# Side-chain changes in a minibinder against a hemerythrin-like protein

The target was a hemerythrin-like domain-containing protein from Pseudomonadota.

Target sequence: MYRRNLNMARNRDDDLPNQQVAMLEAMQRMRLGLLAGDVAEARAARDVLQGLHTAHIAIEETELIPKLPATARWQAKVYLAEHAKLATMLGEWHDVSARQPDRLDQPEQRLALRDASLP

Starting binder sequence: MSDEEFEEFMEDIADPMGMMIVLRRIRLGDYDPEAESDAGVDRLVREYEAFLLAVVAEEDDEDLEEAEAQVRRRARRVRRRVREELRRQ

Structure prediction before any mutation:
């Protein structure tokens, strides 16, 4: 009968999906901080997201991706490219937000930060 | 487990990363509901797809046609996941 990859889940931290949920929640927290004009909160949430992302991809890049068969080398390239892309996006936002005050109380200020954050 | 089963498992655990890339751009635009419209999501997913197509094209020495098909399938899954996530909000 069809059996999902129980060994893979048990050989890794069973929290890989939970790590991804935590990343989505950190991203939501970042969004909500920006909507409230609370840039300090958004920066804190970005830092959490970056830490979670770094830890999560370390597992994937060191333990899972190397096990892909040679016929799936393009898949490995895609996964690594995605990891690098999100890391770059988080780093670029860090640089943009570092120039902002801790609060943006006018809607126009928040829109300007959003627009600078959407590269 | 078979190579095919492992490849599918990897797609399942890597799938949320693509969704996060697209959602990162959408959620920063929450002041603009057009970014969350069907057209906005489609545009951002096409940009994500183009990014991945460029990645696989850099080493055009294998089954490029298959890699491109897989990238397009991945982009369709990411689009579905992004739309599901936006509805949960």
């Amino acid at each position: 009968m069809y059996r999902r990859n129980l060994n893979m889940a048990r050989n890794r931290d069973d929290d890989l999906p939970n790590q991804q949920v935590a990343m989505l929640e950190a991203m939501q927290r970042m969004r909500l901080g920006l909507l409230a004009g609370d840039v300090a909160e958004a920066r804190a949430a970005r830092d959490v997201l970056q830490g979670l992302h770094t830890a999560h991809i370390a597992i994937e890049e060191t333990e899972l991706i190397p096990k892909l068969p040679a016929t799936a080398r393009w898949q490995a390239k895609v996964y690594l490219a995605e990891h690098a892309k999100l890391a770059t996006m988080l780093g670029e936002w860090h640089d943009v937000s570092a120039r902002q005050p801790d609060r943006l109380d006018q809607p126009e200020q928040r829109l300007a930060l959003r627009d600078a954050s959407l590269p | 487990m078979s190579d095919e089963e492992f490849e599918e498992f990897m797609e399942d655990i890597a799938d949320p990363m693509g969704m996060m890339i697209v959602l990162r751009r959408i959620r920063l635009g929450d002041y603009d509901p057009e970014a969350e419209s069907d057209a906005g999501v489609d545009r951002l997913v096409r940009e994500y797809e183009a990014f991945l197509l460029a990645v696989v094209a850099e080493e055009d020495d294998e089954d490029l046609e298959e890699a491109e098909a897989q990238v397009r399938r991945r982009a369709r899954r990411v689009r579905r996941r992004v739309r599901e996530e936006l509805r949960r909000q």

All structures and effects on binding were computed rather than measured, so they may be mistaken.

## 1. Tyr48→Ile

Tyr48, in the binder's second helix, lay against target Glu82 and hydrogen-bonded to it. The change Tyr48→Ile was predicted to be deleterious relative to the starting design, which remained the current lead. Isoleucine made no lasting contact, the binder shifted, and binder Glu11 lost its hydrogen bond to target Tyr79. The tyrosine's reach and hydroxyl probably helped hold the binder in position.

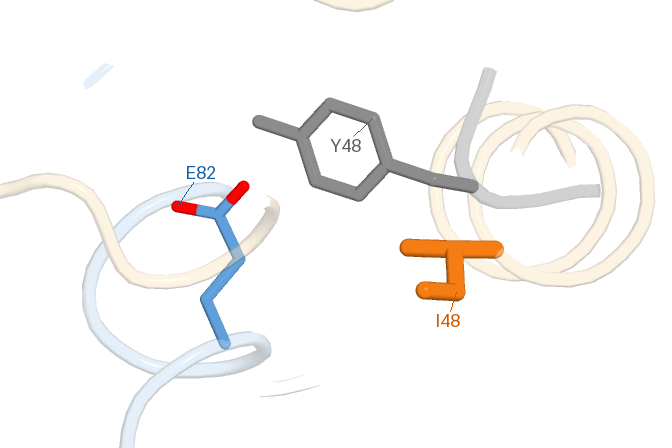
Tyr48→Ile beside target Glu82, with the old side chain gray, the new one orange and the target blue. Dashes in these pictures mark polar contacts in a single prediction; the text goes by what most predictions agree on, which may be fewer bonds.

## 2. Phe9→Val

Phe9→Val shortened a side chain in the binder's first helix that only grazed target Leu64. The predicted effect was neutral. Valine had no persistent partner on the target, suggesting that the ring had contributed little.

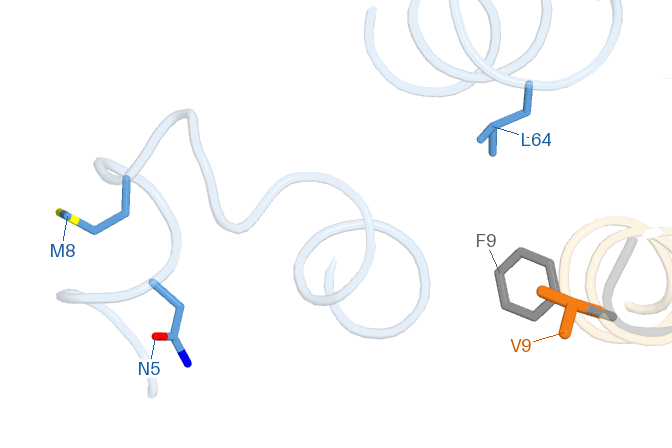
Phe9→Val with target Asn5, Met8 and Leu64.

## 3. Arg25→Met

Binder Arg25, also in the first helix, brushed target Met89, Leu118 and Pro119. Arg25→Met was predicted to be neutral. Methionine kept only a glancing contact with Met89, so its hydrophobic character apparently bought little extra burial.

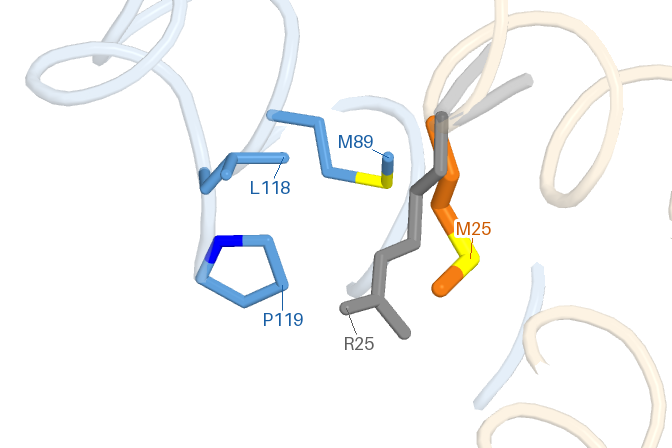
Arg25→Met with target Met89, Leu118 and Pro119.

## 4. Met17→Leu

Met17→Leu altered a first-helix residue nestled among target His53, Glu82, His83 and Leu86. In the prediction, the change was neutral. Leucine contacted target His56 in place of those residues, an alternative that seemed to serve about as well. The starting design was still the current lead.

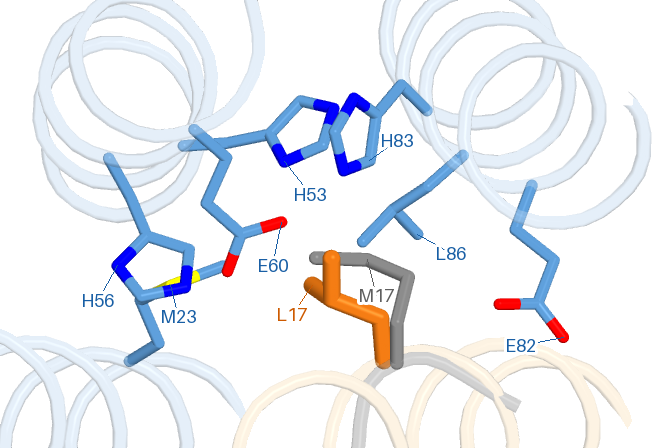
Met17→Leu among target residues including His53, His56, Glu82, His83 and Leu86.

## 5. Arg27→Val and Asp30→Val

This trial combined Arg27→Val, late in the first helix, with Asp30→Val in the following loop. Binder Arg27 had hydrogen-bonded to target Gln28 but lay against the like-charged target Arg31. Binder Asp30 had formed a salt bridge with Arg31 and touched target Leu35. Together the changes were predicted to be beneficial, and both were carried forward in the current lead.

Val27 packed against target Met27, Met30 and Arg31, and Val30 against target Leu34 and Leu35. Relief of charge repulsion and better coverage of this largely nonpolar patch plausibly outweighed the lost polar bonds. Neither change was tested alone, so their shares could not be separated.

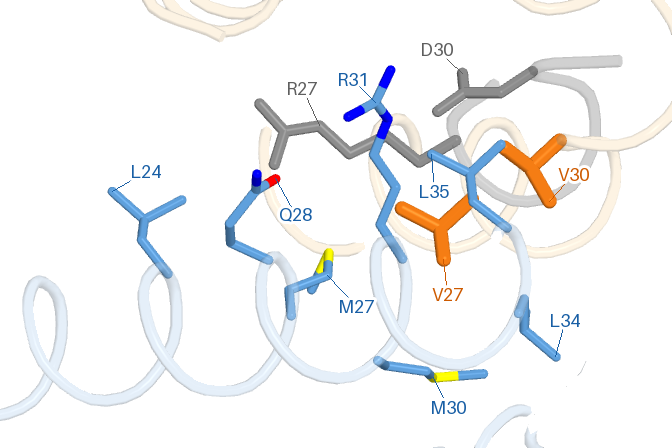
Arg27→Val and Asp30→Val with target residues including Met27, Gln28, Met30, Arg31, Leu34 and Leu35.

## 6. Asp3→Thr

Near the binder's amino terminus, Asp3 rested on target Pro69. Against the current lead, Asp3→Thr was predicted to be neutral. Threonine kept the proline contact, which apparently did not depend on a negative charge.

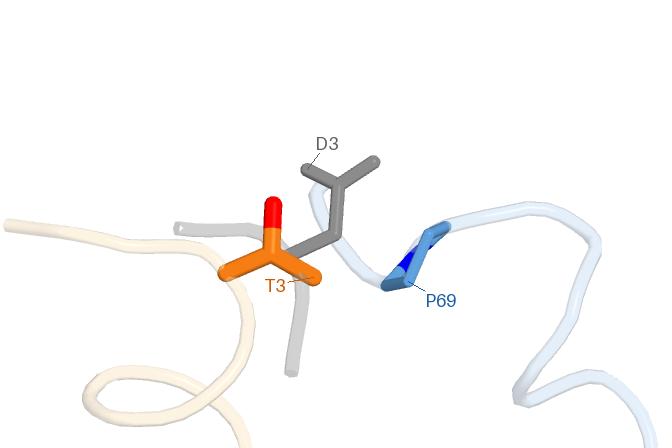
Asp3→Thr beside target Pro69.

## 7. Arg25→Trp

In the current lead, binder Arg25 lay against target Met89 and Pro119. The prediction for Arg25→Trp was neutral. Tryptophan retained only Met89, so the large ring seemed to find no additional surface to cover.

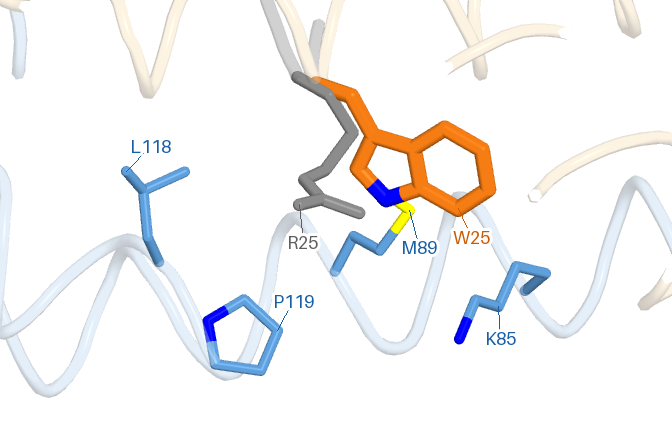
Arg25→Trp with target Lys85, Met89, Leu118 and Pro119.

## 8. Val55→Trp

Val55→Trp enlarged a second-helix residue that touched target Lys77 and Ala81. This change was predicted to be neutral. Tryptophan contacted Ala81 alone, suggesting that the site tolerated bulk but offered no pocket for it.

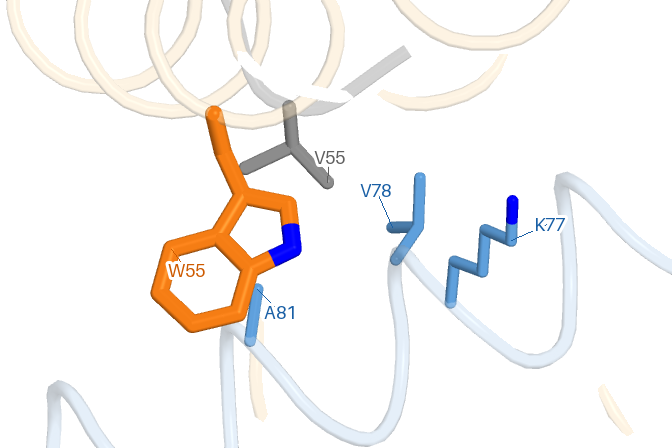
Val55→Trp with target Lys77, Val78 and Ala81.

## 9. Asp3→Leu and Ala67→Phe

Asp3→Leu, at the contact with target Pro69, was paired with Ala67→Phe in the third helix, where alanine touched target Trp74. Their joint effect was predicted to be neutral, and neither was kept.

Leu3 stayed on Pro69, Phe67 reached target Arg73 as well as Trp74, and binder Asp63 gained a salt bridge to Arg73. Contacts lost by binder Glu7, Phe9 and Met10 may have offset those gains.

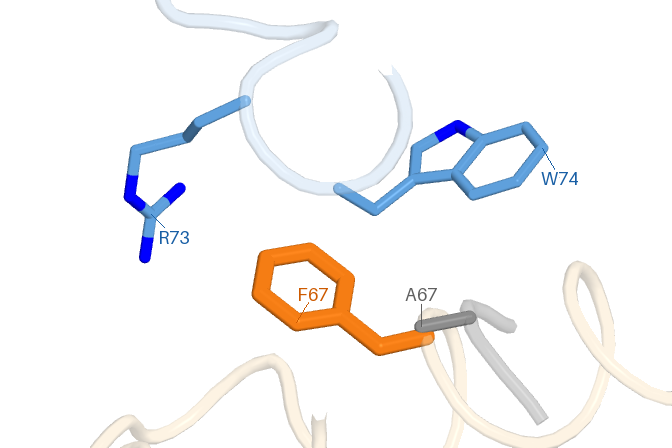
Ala67→Phe beside target Arg73 and Trp74.

## 10. Arg25→Ile

Arg25→Ile placed a β-branched side chain where the binder's arginine touched target Met89 and Pro119. It was predicted to be deleterious. Isoleucine held no stable contact, and binder Met17 lost target His53 and His83. Arginine, methionine and tryptophan had all at least grazed Met89, so reach probably mattered more here than charge.

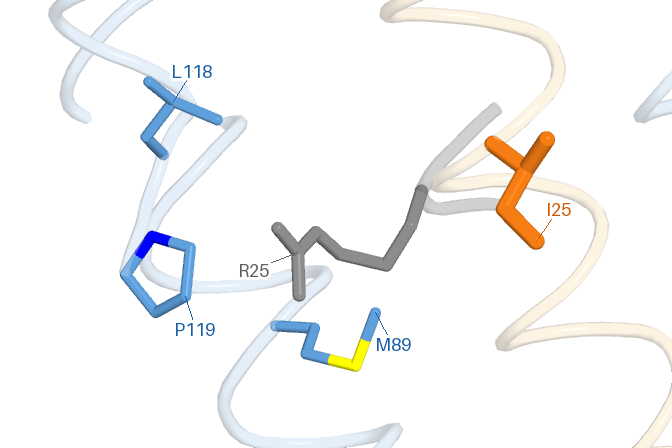
Arg25→Ile with target Met89, Leu118 and Pro119.

## 11. Glu11→Pro and Ala14→Ser

Glu11→Pro and Ala14→Ser altered two first-helix residues facing target Tyr79, the glutamate hydrogen-bonding to it and the alanine resting against it. The pair was deleterious in the prediction.

Pro11 made no consistent contact, Ser14 met target Gln20, and binder Phe6 moved from target Leu64 and Lys67 to Gln75 and Tyr79. Proline lacks the backbone amide hydrogen that a helix uses and may have distorted this segment, although the serine could also have contributed.

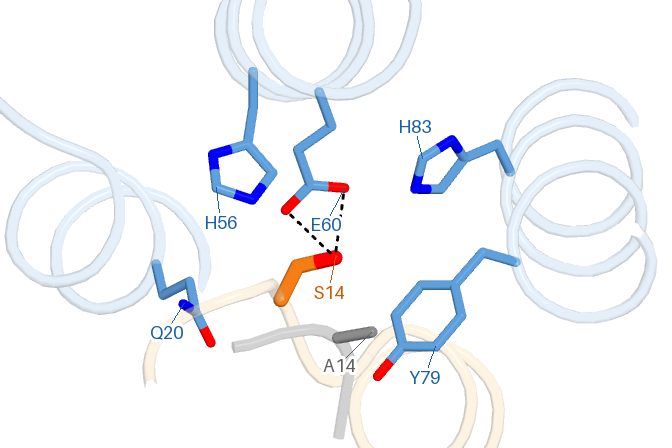
Ala14→Ser with target Gln20, His56, Glu60, Tyr79 and His83.

## 12. Phe6→Met and Glu85→Leu

Binder Phe6, in the first helix, spanned target Leu64, Lys67 and Leu68, while binder Glu85, in the third, touched target Leu24. Combining Phe6→Met with Glu85→Leu was predicted to be deleterious. Met6 retained only Lys67, and Leu85 had no regular target partner. Uncovering the target's leucines was a likely cost, but it could not be assigned to one change.

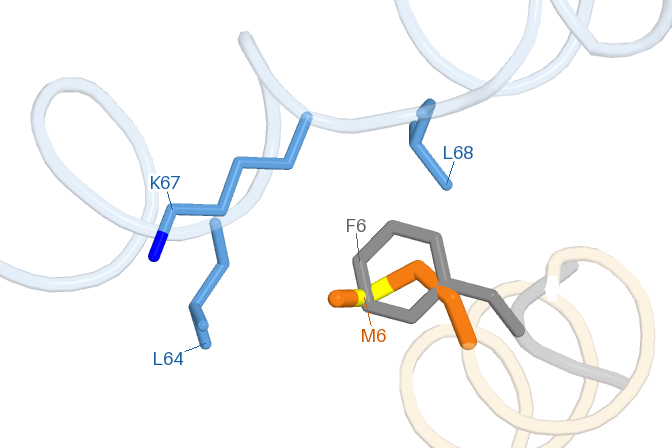
Phe6→Met with target Leu64, Lys67 and Leu68.

## 13. Arg24→Phe

Binder Arg24 projected from the first helix toward target Met27, Met30, Leu86, Met89 and Leu90. Arg24→Phe was predicted to be beneficial and joined the two valines in the current lead.

Phenylalanine kept all of those partners and added target Leu49. Elsewhere, binder Ile13 gained target Leu16 and binder Leu28 gained target Leu118, although backbone hydrogen bonds involving target Gln75 and Tyr79 were lost. A pocket lined by methionines and leucines offers little to stabilize a charge, so an aromatic ring probably filled it without the cost of stripping water from arginine.

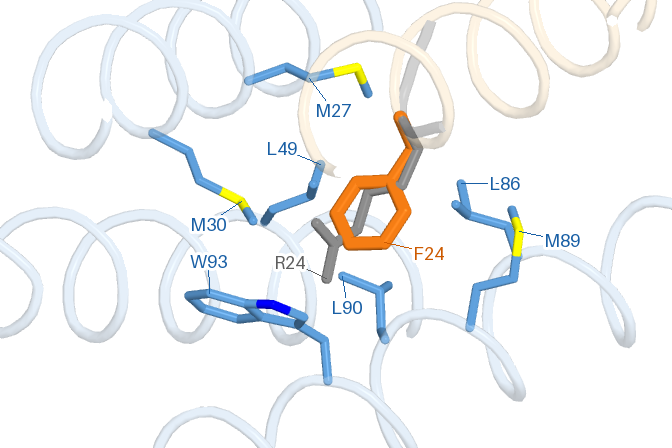
Arg24→Phe among target Met27, Met30, Leu49, Leu86, Met89, Leu90 and Trp93.

## 14. Tyr31→Gln

Tyr31, in the loop after the binder's first helix, touched target Leu34 and Arg110 and hydrogen-bonded to the Leu34 backbone. Tyr31→Gln had a neutral predicted effect. Glutamine preserved the hydrogen bond and lay against target Arg110 and Arg114, suggesting that the ring was dispensable.

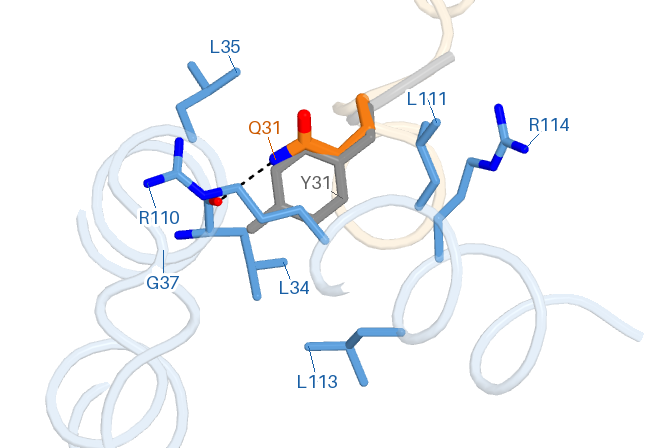
Tyr31→Gln with target residues including Leu34, Arg110 and Arg114.

## 15. Met20→His

Met20→His changed a first-helix residue surrounded by target Gln20, Met23, Leu24 and Met27. The substitution was predicted to be neutral. Histidine reached the same residues, so filling the space may have mattered more than being strictly nonpolar.

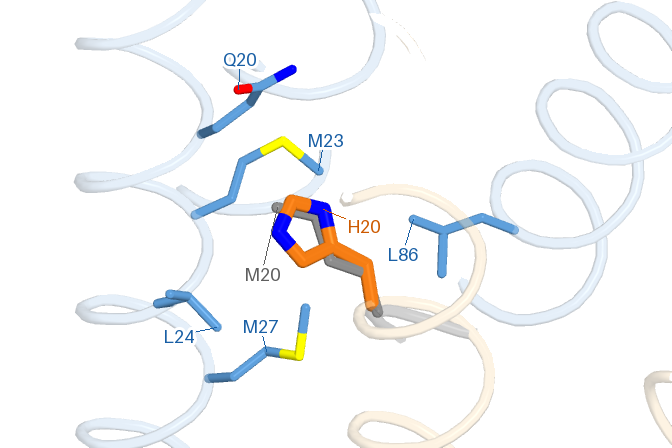
Met20→His with target Gln20, Met23, Leu24, Met27 and Leu86.

## 16. Glu11→Ile

In the current lead, binder Glu11 only skimmed target Tyr79. A neutral effect was predicted for Glu11→Ile. Isoleucine made faint contact with target Gln75 and Tyr79, consistent with a position that contributed little in this design.

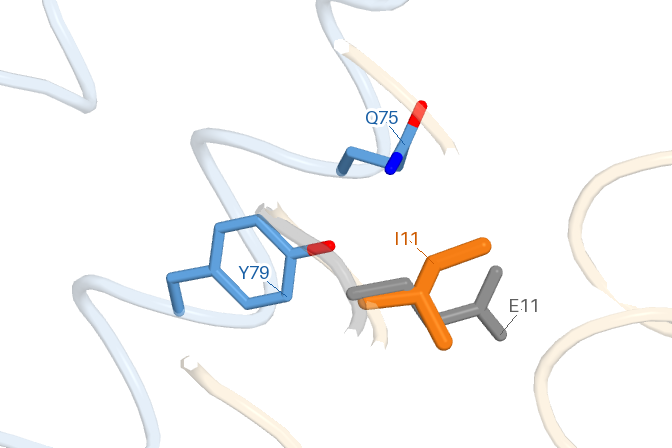
Glu11→Ile beside target Gln75 and Tyr79.

## Final design and target preferences

The best design carried Arg24→Phe, Arg27→Val and Asp30→Val. It was predicted to be far better than the starting design, and its interface was modelled with confidence.

Final binder sequence: MSDEEFEEFMEDIADPMGMMIVLFRIVLGVYDPEAESDAGVDRLVREYEAFLLAVVAEEDDEDLEEAEAQVRRRARRVRRRVREELRRQ

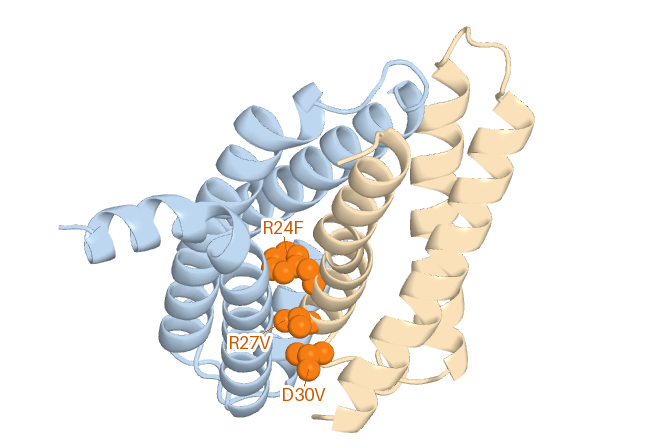
The final complex, with the target pale blue, the binder pale orange and the side chains changed from the start as orange spheres.

The predictions favored a nonpolar face on the binder's first helix and the following loop. Its clearest features were an aromatic residue at position 24, in the target's methionine- and leucine-lined pocket, and small hydrophobic residues at 27 and 30, tested as a pair, against target Met30, Arg31, Leu34 and Leu35. They also favored keeping Tyr48 hydrogen-bonded to target Glu82 and a side chain at 25 long enough to reach target Met89. Less certainly, they supported Phe6 against target Leu64 and Leu68.

Binder positions 17, 20 and 31 also formed part of the interface but accepted leucine, histidine and glutamine, respectively. Added bulk at 25, 55 or 67 brought no predicted gain in the variants tried. The predictions argued against a charge in the pocket at 24 and against isoleucine at 25 or 48. On the evidence of paired changes only, they also disfavored a positive charge at 27 beside target Arg31, and proline at 11 combined with serine at 14.